# Nanobody changes against a glutaredoxin family protein

Target, a glutaredoxin family protein: MPNITLTLIGKPSCHLCDDARLVVNDVVAQLHSADSPAIDPGVSRLIVRELSIETDRALFDEYWEQIPVLLINGKVHNFWRIDPVRLTNSLKELL

Starting nanobody, numbered sequentially along the chain: QVQLQESGGGLVQAGGSLRVSCAASGRKLSGFVMAWFRQAPGKEREFLAAMDGDGNTDYGDSVRGRFTISRDYAKNSVDLQLDGLRPEDTAVYYCAAMSPVYESYDERHFAYWGQGTQVTVSS

Folding the sequences together gives this model.
Amino acid sequence: MPNITLTLIGKPSCHLCDDARLVVNDVVAQLHSADSPAIDPGVSRLIVRELSIETDRALFDEYWEQIPVLLINGKVHNFWRIDPVRLTNSLKELL
Amino acid sequence: QVQLQESGGGLVQAGGSLRVSCAASGRKLSGFVMAWFRQAPGKEREFLAAMDGDGNTDYGDSVRGRFTISRDYAKNSVDLQLDGLRPEDTAVYYCAAMSPVYESYDERHFAYWGQGTQVTVSS
């Protein structure tokens, strides 16, 4: 099965980026800590990566006015603020 | 809700040993990465050791060979055996848990944290 990759793009010292990280952390933890065994961490298809516009010129050129950006499999899911319910539902549909 | 509770801290002489323990409640965390961090006054939080749901371990350079992480998946607990203690090991020791979806032990990715247990090593 193909992996589902969340990519959070931001920068250091960015309050909105910190808030977005906390939302992503909470959502993925709830998905893995549900009583249902729908996601087995040993065979999980979900990968989360965090990237910075400060270390990648292509990301800077594309996203500098829009950070934080959350991508799901390379496609923009949200700019700036992430709705935890919407993110959860989107991930459940893919998993 | 998920709660992590550390215990086993205390005062010990240099060269001595302690075992700190972390009990998780609210949910079973057997699939999560469980880790130990520490923080001395005025210093940044430091990664010490981690164990994933498959039993794979990793250690911070400053403690490799002296500290040993162990885990009881049935009891939902993780321990850290602290051997060869030095005064510079004095710190608050924290238990934490993170979803295995992350590829590093960045403390910002840990969703659950304990309140910490104080370890003090006298010279």

Every structure and outcome here was predicted by a model, and none was measured.

## Arg108Trp

The binder's Arg108, in CDR3, lay against the like-charged target Arg21, and its backbone hydrogen-bonded to target Asn25. With tryptophan there, predicted binding was weaker than for the starting design, which remained the incumbent. The mutant could not be placed reliably, so removing the charge repulsion was apparently not enough in this background.

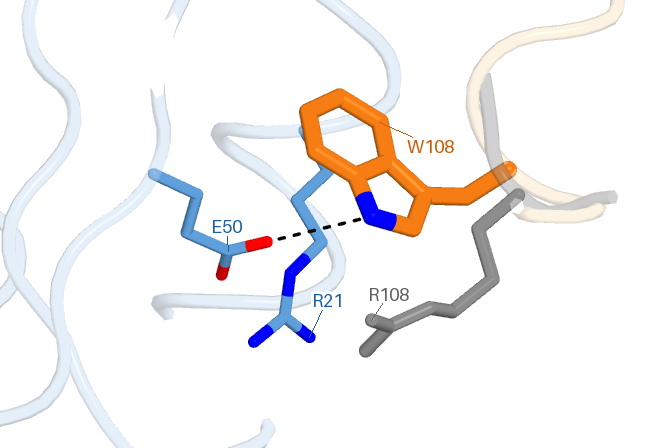
Arg108Trp is shown near target Arg21 and Glu50, with the old side chain gray, the new one orange and target residues blue. Only one of the repeated predictions is pictured each time, with dashes for its possible hydrogen bonds; the text counts only contacts that most of the models share.

## Phe32Leu and Tyr112Arg

The binder's Phe32, in CDR1, rested on target Ala29, His32 and Ser33, while its Tyr112 also touched Ala29. Predicted affinity decreased sharply. No dependable pose emerged; losing aromatic cover over this helix may have mattered, but neither change was isolated.

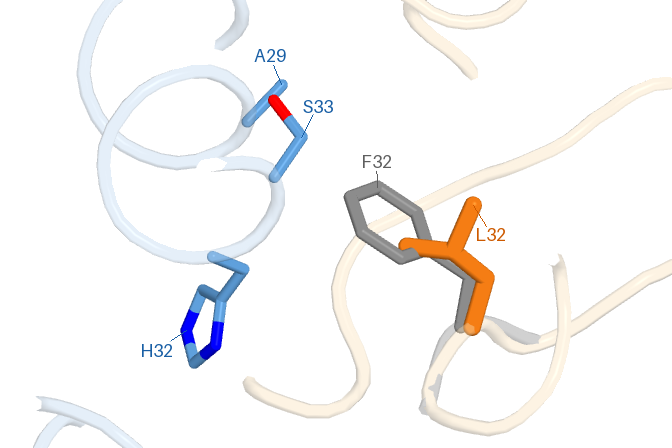
Phe32Leu is laid onto the earlier pose beside target Ala29, His32 and Ser33.

## Ala111Met

Ala111 in the binder's CDR3 only grazed target Asn25 and Ala29. Methionine was predicted to stabilize the complex and was carried forward. Its longer nonpolar side chain settled against target Ala29, probably filling space that alanine left empty. Nearby contacts rearranged, with binder Arg27 and Ser99 now leaning on target His32 and binder Phe32 leaving Ala29.

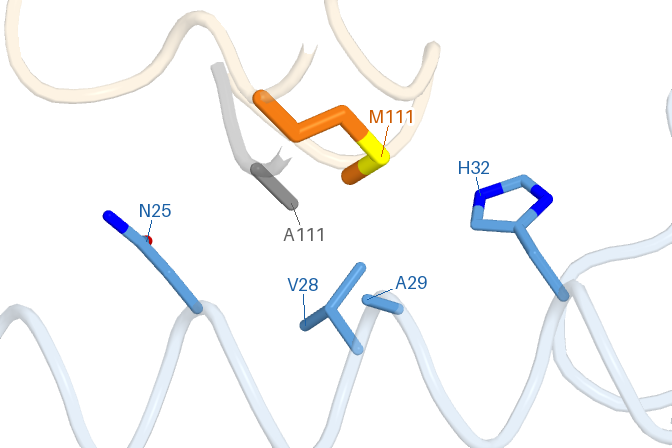
Ala111Met is shown with target Asn25, Val28, Ala29 and His32.

## Tyr102Leu and Arg108Trp

Binder Tyr102 hydrogen-bonded to target Asn25 and touched Val28 and Val48; binder Arg108 still faced target Arg21. The pair was expected to hurt greatly relative to the Met111 incumbent. The binding mode was unresolved. Leucine could not supply tyrosine's hydrogen bond, though the tryptophan may also have contributed.

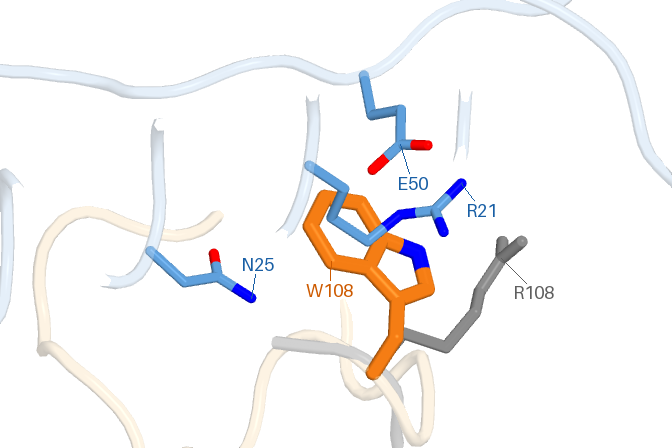
Arg108Trp is overlaid on the earlier pose near target Arg21, Asn25 and Glu50.

## Val101Met and Arg108Trp

Binder Val101 sat among target Val28, Ile39, Leu46 and Val48, pairing its backbone with that of Val48. It was replaced along with binder Arg108, the neighbor of target Arg21. Predicted binding was much weaker, and the pose uncertain. Methionine may have been too long for this site, but its effect could not be separated from tryptophan's.

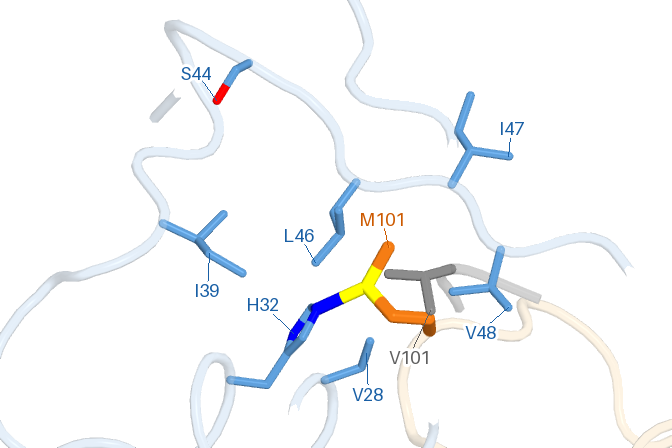
Val101Met is shown among target Val28, His32, Ile39, Ser44, Leu46, Ile47 and Val48.

## Phe32Ile and Arg108Glu

The binder's Phe32 touched target His32, and its Arg108 lay beside target Arg21. These changes were predicted to destabilize the complex severely. Glutamate could in principle have paired with target Arg21, but there was no reliable structure to show this or to reveal which change was costly.

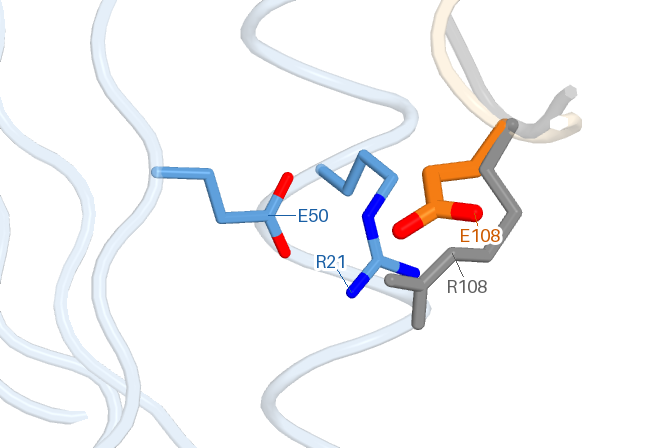
Arg108Glu is laid onto the earlier pose near target Arg21 and Glu50.

## Phe32Glu and Ser99Thr

Binder Phe32 and Ser99 both contacted target His32, the serine through a hydrogen bond. Predicted affinity decreased. Thr99 touched target Val28 and His32 without that bond, Glu32 hardly reached the histidine, and binder Arg27 lost its hold on it. A looser grip around target His32 was a plausible cause.

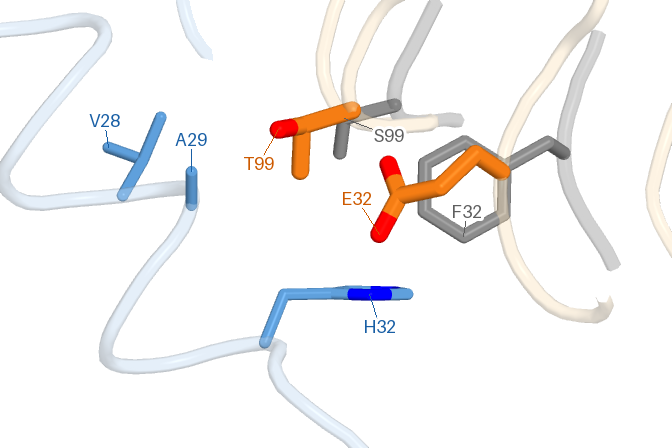
Ser99Thr and Phe32Glu are shown with target Val28, Ala29 and His32.

## Arg108Trp and His109Tyr

Binder Arg108 faced target Arg21, and binder His109 hydrogen-bonded to target Glu50. Predicted affinity increased, making this mutant the incumbent. Trp108 lay against target Arg21 without charge repulsion and retained the backbone bond to Asn25. Tyr109 kept a hydrogen bond to target Glu50 while also pressing against it, and binder Phe32 and Pro100 reached target Pro41. Since tryptophan alone had been unfavorable in the starting design, the gain probably came from Tyr109 or from the combination, perhaps aided by Met111.

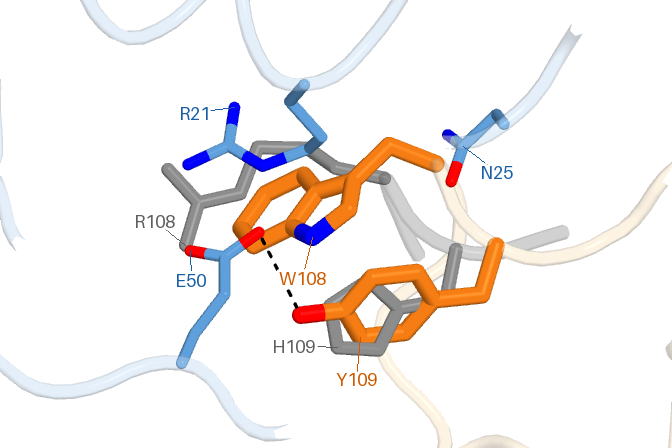
Arg108Trp and His109Tyr are shown with target Arg21, Asn25 and Glu50.

## Phe32Tyr and Tyr102Phe

The binder's Phe32 touched target His32 and Pro41, while its Tyr102 bonded to target Asn25 and covered Val28 and Val48. Predicted binding became far weaker, with no trustworthy pose. Phenylalanine lacked the hydroxyl likely needed for the Asn25 bond, although the hydroxyl added at binder position 32 could also have been costly.

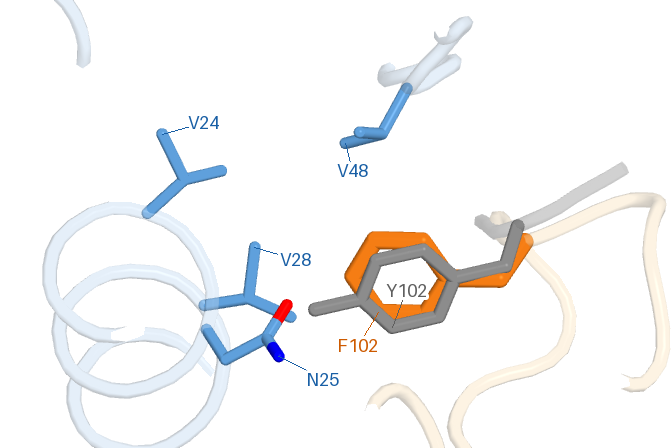
Tyr102Phe is overlaid on the earlier pose with target Val24, Asn25, Val28 and Val48.

## Gly31Glu and Pro100Thr

Binder Gly31 skimmed target Pro41, and binder Pro100 rested against it. Replacing both was expected to hurt badly. The mutant had no well-defined placement. Glycine and proline both strongly influence backbone shape, so altered loops were one possible explanation.

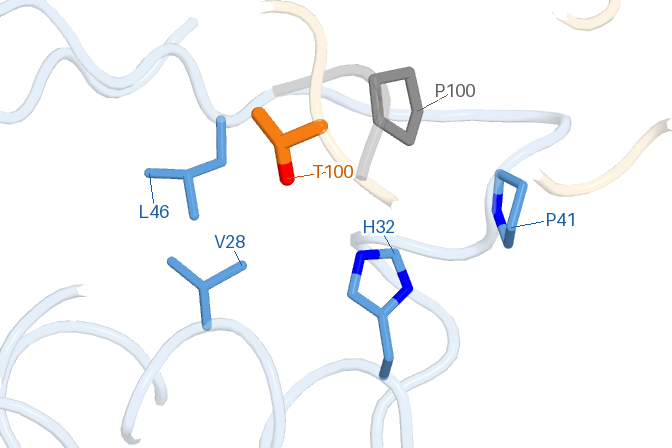
Pro100Thr is laid onto the earlier pose near target Val28, His32, Pro41 and Leu46.

## Phe32Leu and Ser99Leu

Binder Phe32 spanned target His32 and Pro41, and binder Ser99 hydrogen-bonded to that histidine. A large decrease in predicted affinity followed. Leu99 contacted target Val28 and His32, but Leu32 made no consistent contact, and binder Arg27 lost its bond to the His32 backbone. CDR1 seemed to have loosened, though neither leucine was tested alone.

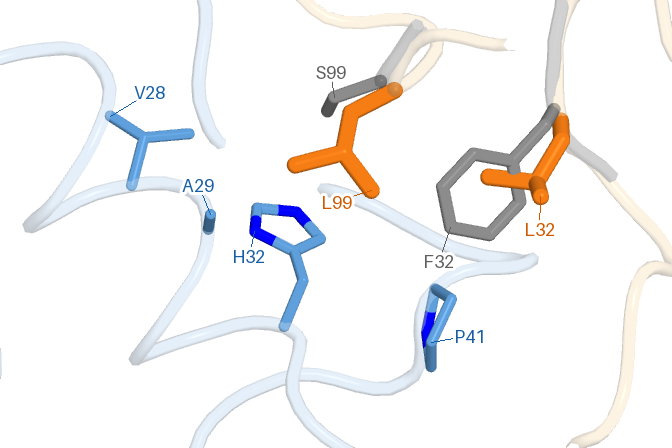
Ser99Leu and Phe32Leu are shown with target Val28, Ala29, His32 and Pro41.

## Ser99Pro

Here the binder's Ser99, which touched and bonded to target His32, was changed alone. Proline was predicted to destabilize the complex. It met target Val28 and Ala29 in a shifted pose, where binder Phe32 and Pro100 left target Pro41 and binder Arg27 lost its backbone partner. The rigid ring may have forced CDR3 into a less suitable shape.

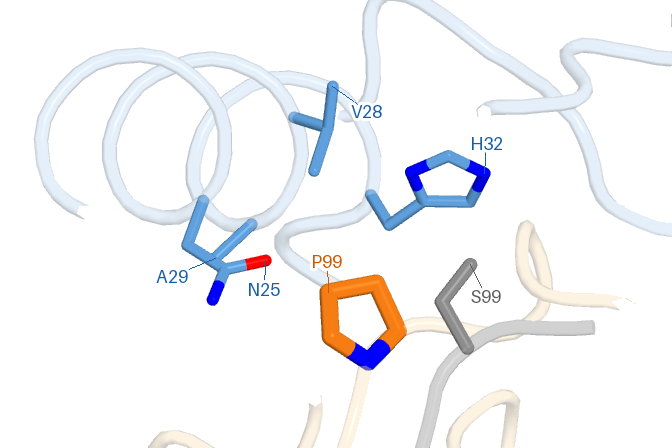
Ser99Pro is shown with target Asn25, Val28, Ala29 and His32.

## Phe32Asp and Tyr102Lys

Binder Phe32 covered target His32 and Pro41, and binder Tyr102 engaged target Asn25, Val28 and Val48. Predicted binding was much weaker with charged residues in their places. The pose was indeterminate, but putting charges against largely nonpolar surfaces probably carried a desolvation cost.

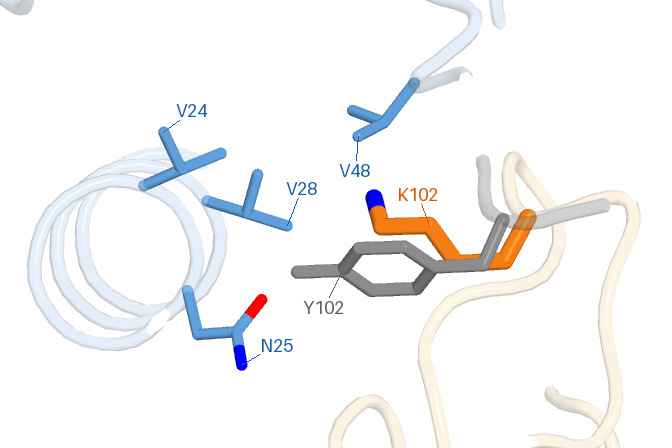
Tyr102Lys is overlaid on the earlier pose with target Val24, Asn25, Val28 and Val48.

## Gly31Arg and Trp108Ser

Binder Gly31 lay at the edge of target Pro41, while binder Trp108 contacted target Arg21 and Asn25. Predicted affinity decreased steeply. The nanobody shifted, with Arg31 bonding to the backbone of target Ser33. Ser108 still touched target Arg21 but lacked the backbone bond to Asn25, and hydrogen bonds to target His32 disappeared. Losing the large ring may have let the binder slide, though arginine could have contributed.

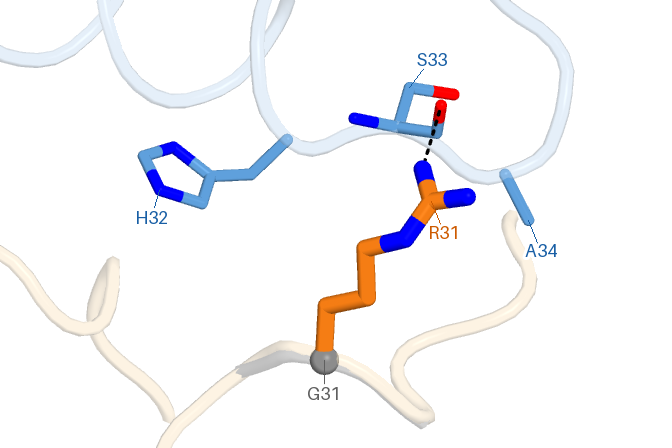
Gly31Arg is shown near target His32, Ser33 and Ala34, with the old binder laid onto the new pose.

## Val101Thr

Binder Val101 nestled against target Val28, Leu46 and Val48 and paired with the Val48 backbone. This single change was expected to hurt greatly, and no reliable pose remained. Threonine is about the size of valine, so the likely problem was a polar hydroxyl in a hydrophobic site.

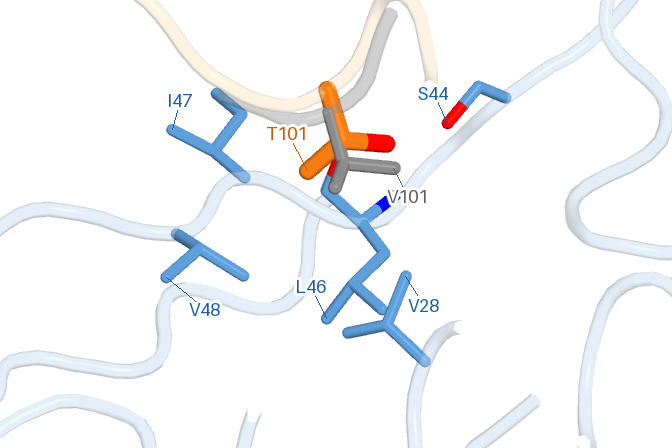
Val101Thr is laid onto the earlier pose among target Val28, Ser44, Leu46, Ile47 and Val48.

## Gly31Arg and Ser99Leu

Binder Gly31 scarcely met target Pro41, and binder Ser99 bonded to target His32. Predicted binding was stronger, and both changes entered the incumbent. Arg31 lay along target Pro41 and Gly42, while Leu99 bridged target Val28, His32 and Pro41. The added packing probably outweighed the lost serine bond and the departure of binder Phe32 from target His32. Each change had appeared in an unfavorable pair, so either those earlier partners were costly or these two depended on each other.

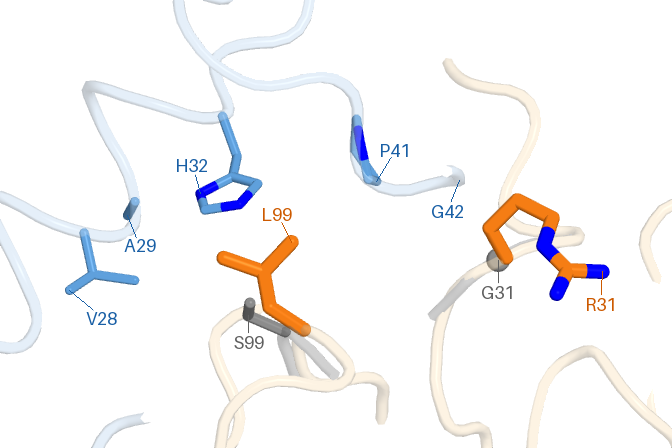
Ser99Leu and Gly31Arg are shown with target Val28, Ala29, His32, Pro41 and Gly42.

## Phe32Ile and Trp108Tyr

The binder's Phe32 now touched only target Pro41, and its Trp108 still met target Arg21 and Asn25. The pair was predicted to destabilize the complex substantially. Neither new residue held a lasting contact. The pose moved, and new CDR1 backbone bonds to target His32 and Ala34 apparently failed to compensate.

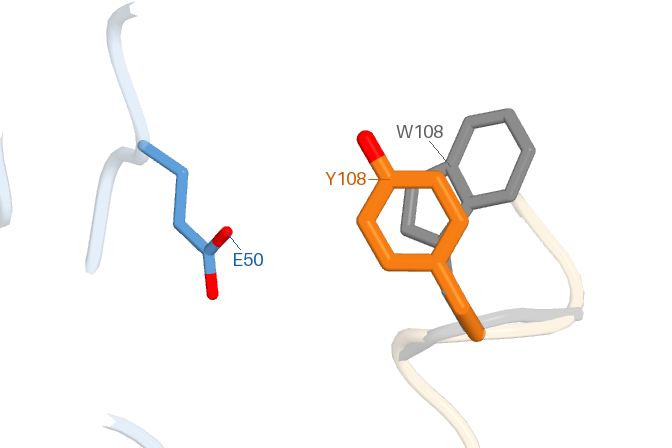
Trp108Tyr is shown near target Glu50, with the old binder laid onto the new pose.

## Phe32Tyr and Leu99Pro

Binder Phe32 rested on target Pro41, which binder Leu99 also touched along with Val28 and His32. Predicted affinity decreased markedly. Tyr32 contacted target His32 and bonded to the Ala29 backbone, while Pro99 met target Val28 and Ala29. Binder Arg31 left target Pro41, and binder Arg27 lost its bond to target His32. The pattern resembled Ser99Pro, suggesting that proline contributed.

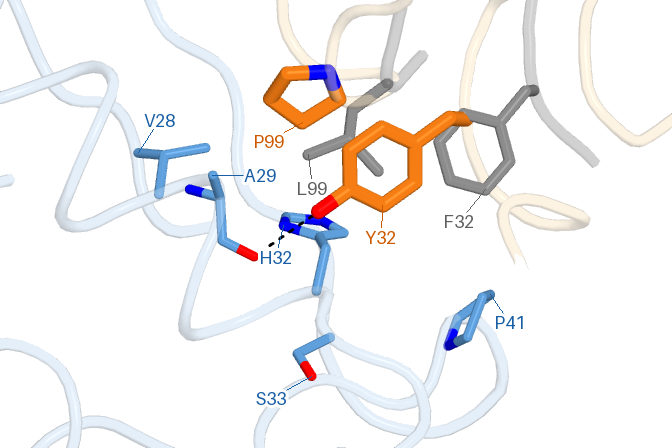
Leu99Pro and Phe32Tyr are shown with target Val28, Ala29, His32, Ser33 and Pro41.

## Phe32Tyr

Binder Phe32, lying against target Pro41, was changed alone. Tyrosine was expected to hurt, so the incumbent stood. The new ring only brushed target Pro41, suggesting that the added hydroxyl disturbed a nonpolar fit.

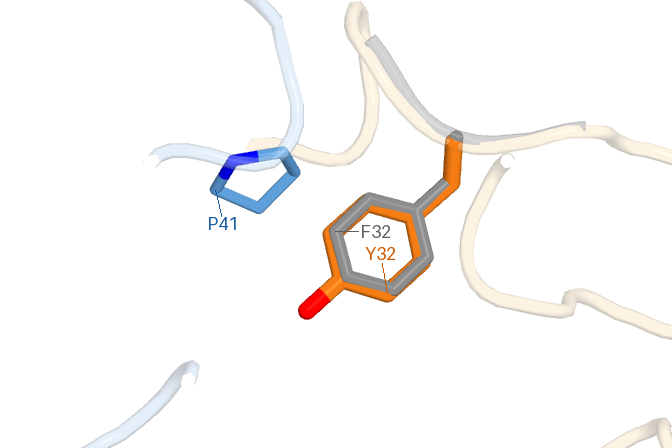
Phe32Tyr is shown beside target Pro41.

## The resulting design and what the predictions favored

The best design carried Gly31Arg, Ser99Leu, Arg108Trp, His109Tyr and Ala111Met. Its predicted binding was far stronger than that of the starting nanobody, and its interface was modelled with confidence.

Final nanobody: QVQLQESGGGLVQAGGSLRVSCAASGRKLSRFVMAWFRQAPGKEREFLAAMDGDGNTDYGDSVRGRFTISRDYAKNSVDLQLDGLRPEDTAVYYCAAMLPVYESYDEWYFMYWGQGTQVTVSS

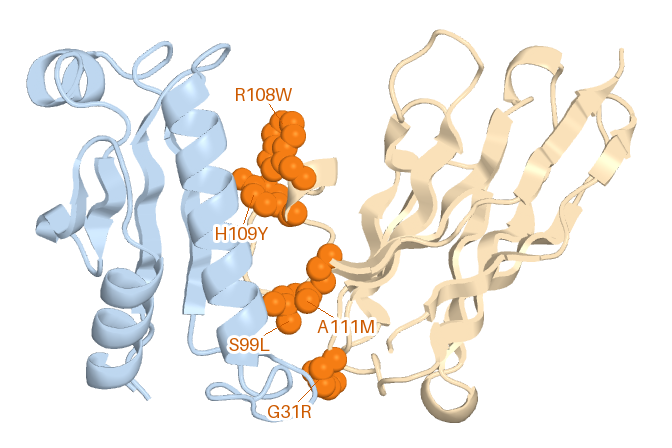
The whole final complex is shown with the target pale blue, the binder pale orange and side chains that differ from the start as orange spheres.

The predictions favored an interface carried mainly by CDR3. At binder position 101 they favored a compact nonpolar valine, set against target Leu46 and backbone-paired with Val48. Binder Tyr102 offered a ring for target Val48 and a hydrogen bond to Asn25, while binder Glu103, never varied, formed a salt bridge with target Arg49. Larger hydrophobic side chains suited the target helix, with binder Met111 on Ala29 and Leu99 across Val28, His32 and the loop residue Pro41. Binder Trp108 and Tyr109 were favored as a pair over target Arg21 and Glu50.

In CDR1, the favored arrangement put Arg31 and Phe32 against target Pro41, with binder Arg27 bonded to the backbone of target His32. Several unfavorable mutants lost that bond.

The clearest changes to avoid were the binder's threonine at 101, proline at 99, tyrosine at 32, and tryptophan at 108 without its companion changes. Every other replacement of binder Phe32, and every replacement of Pro100, Tyr102, Trp108 or Tyr112, also lowered predicted affinity, but these came in pairs and left the individual costs uncertain.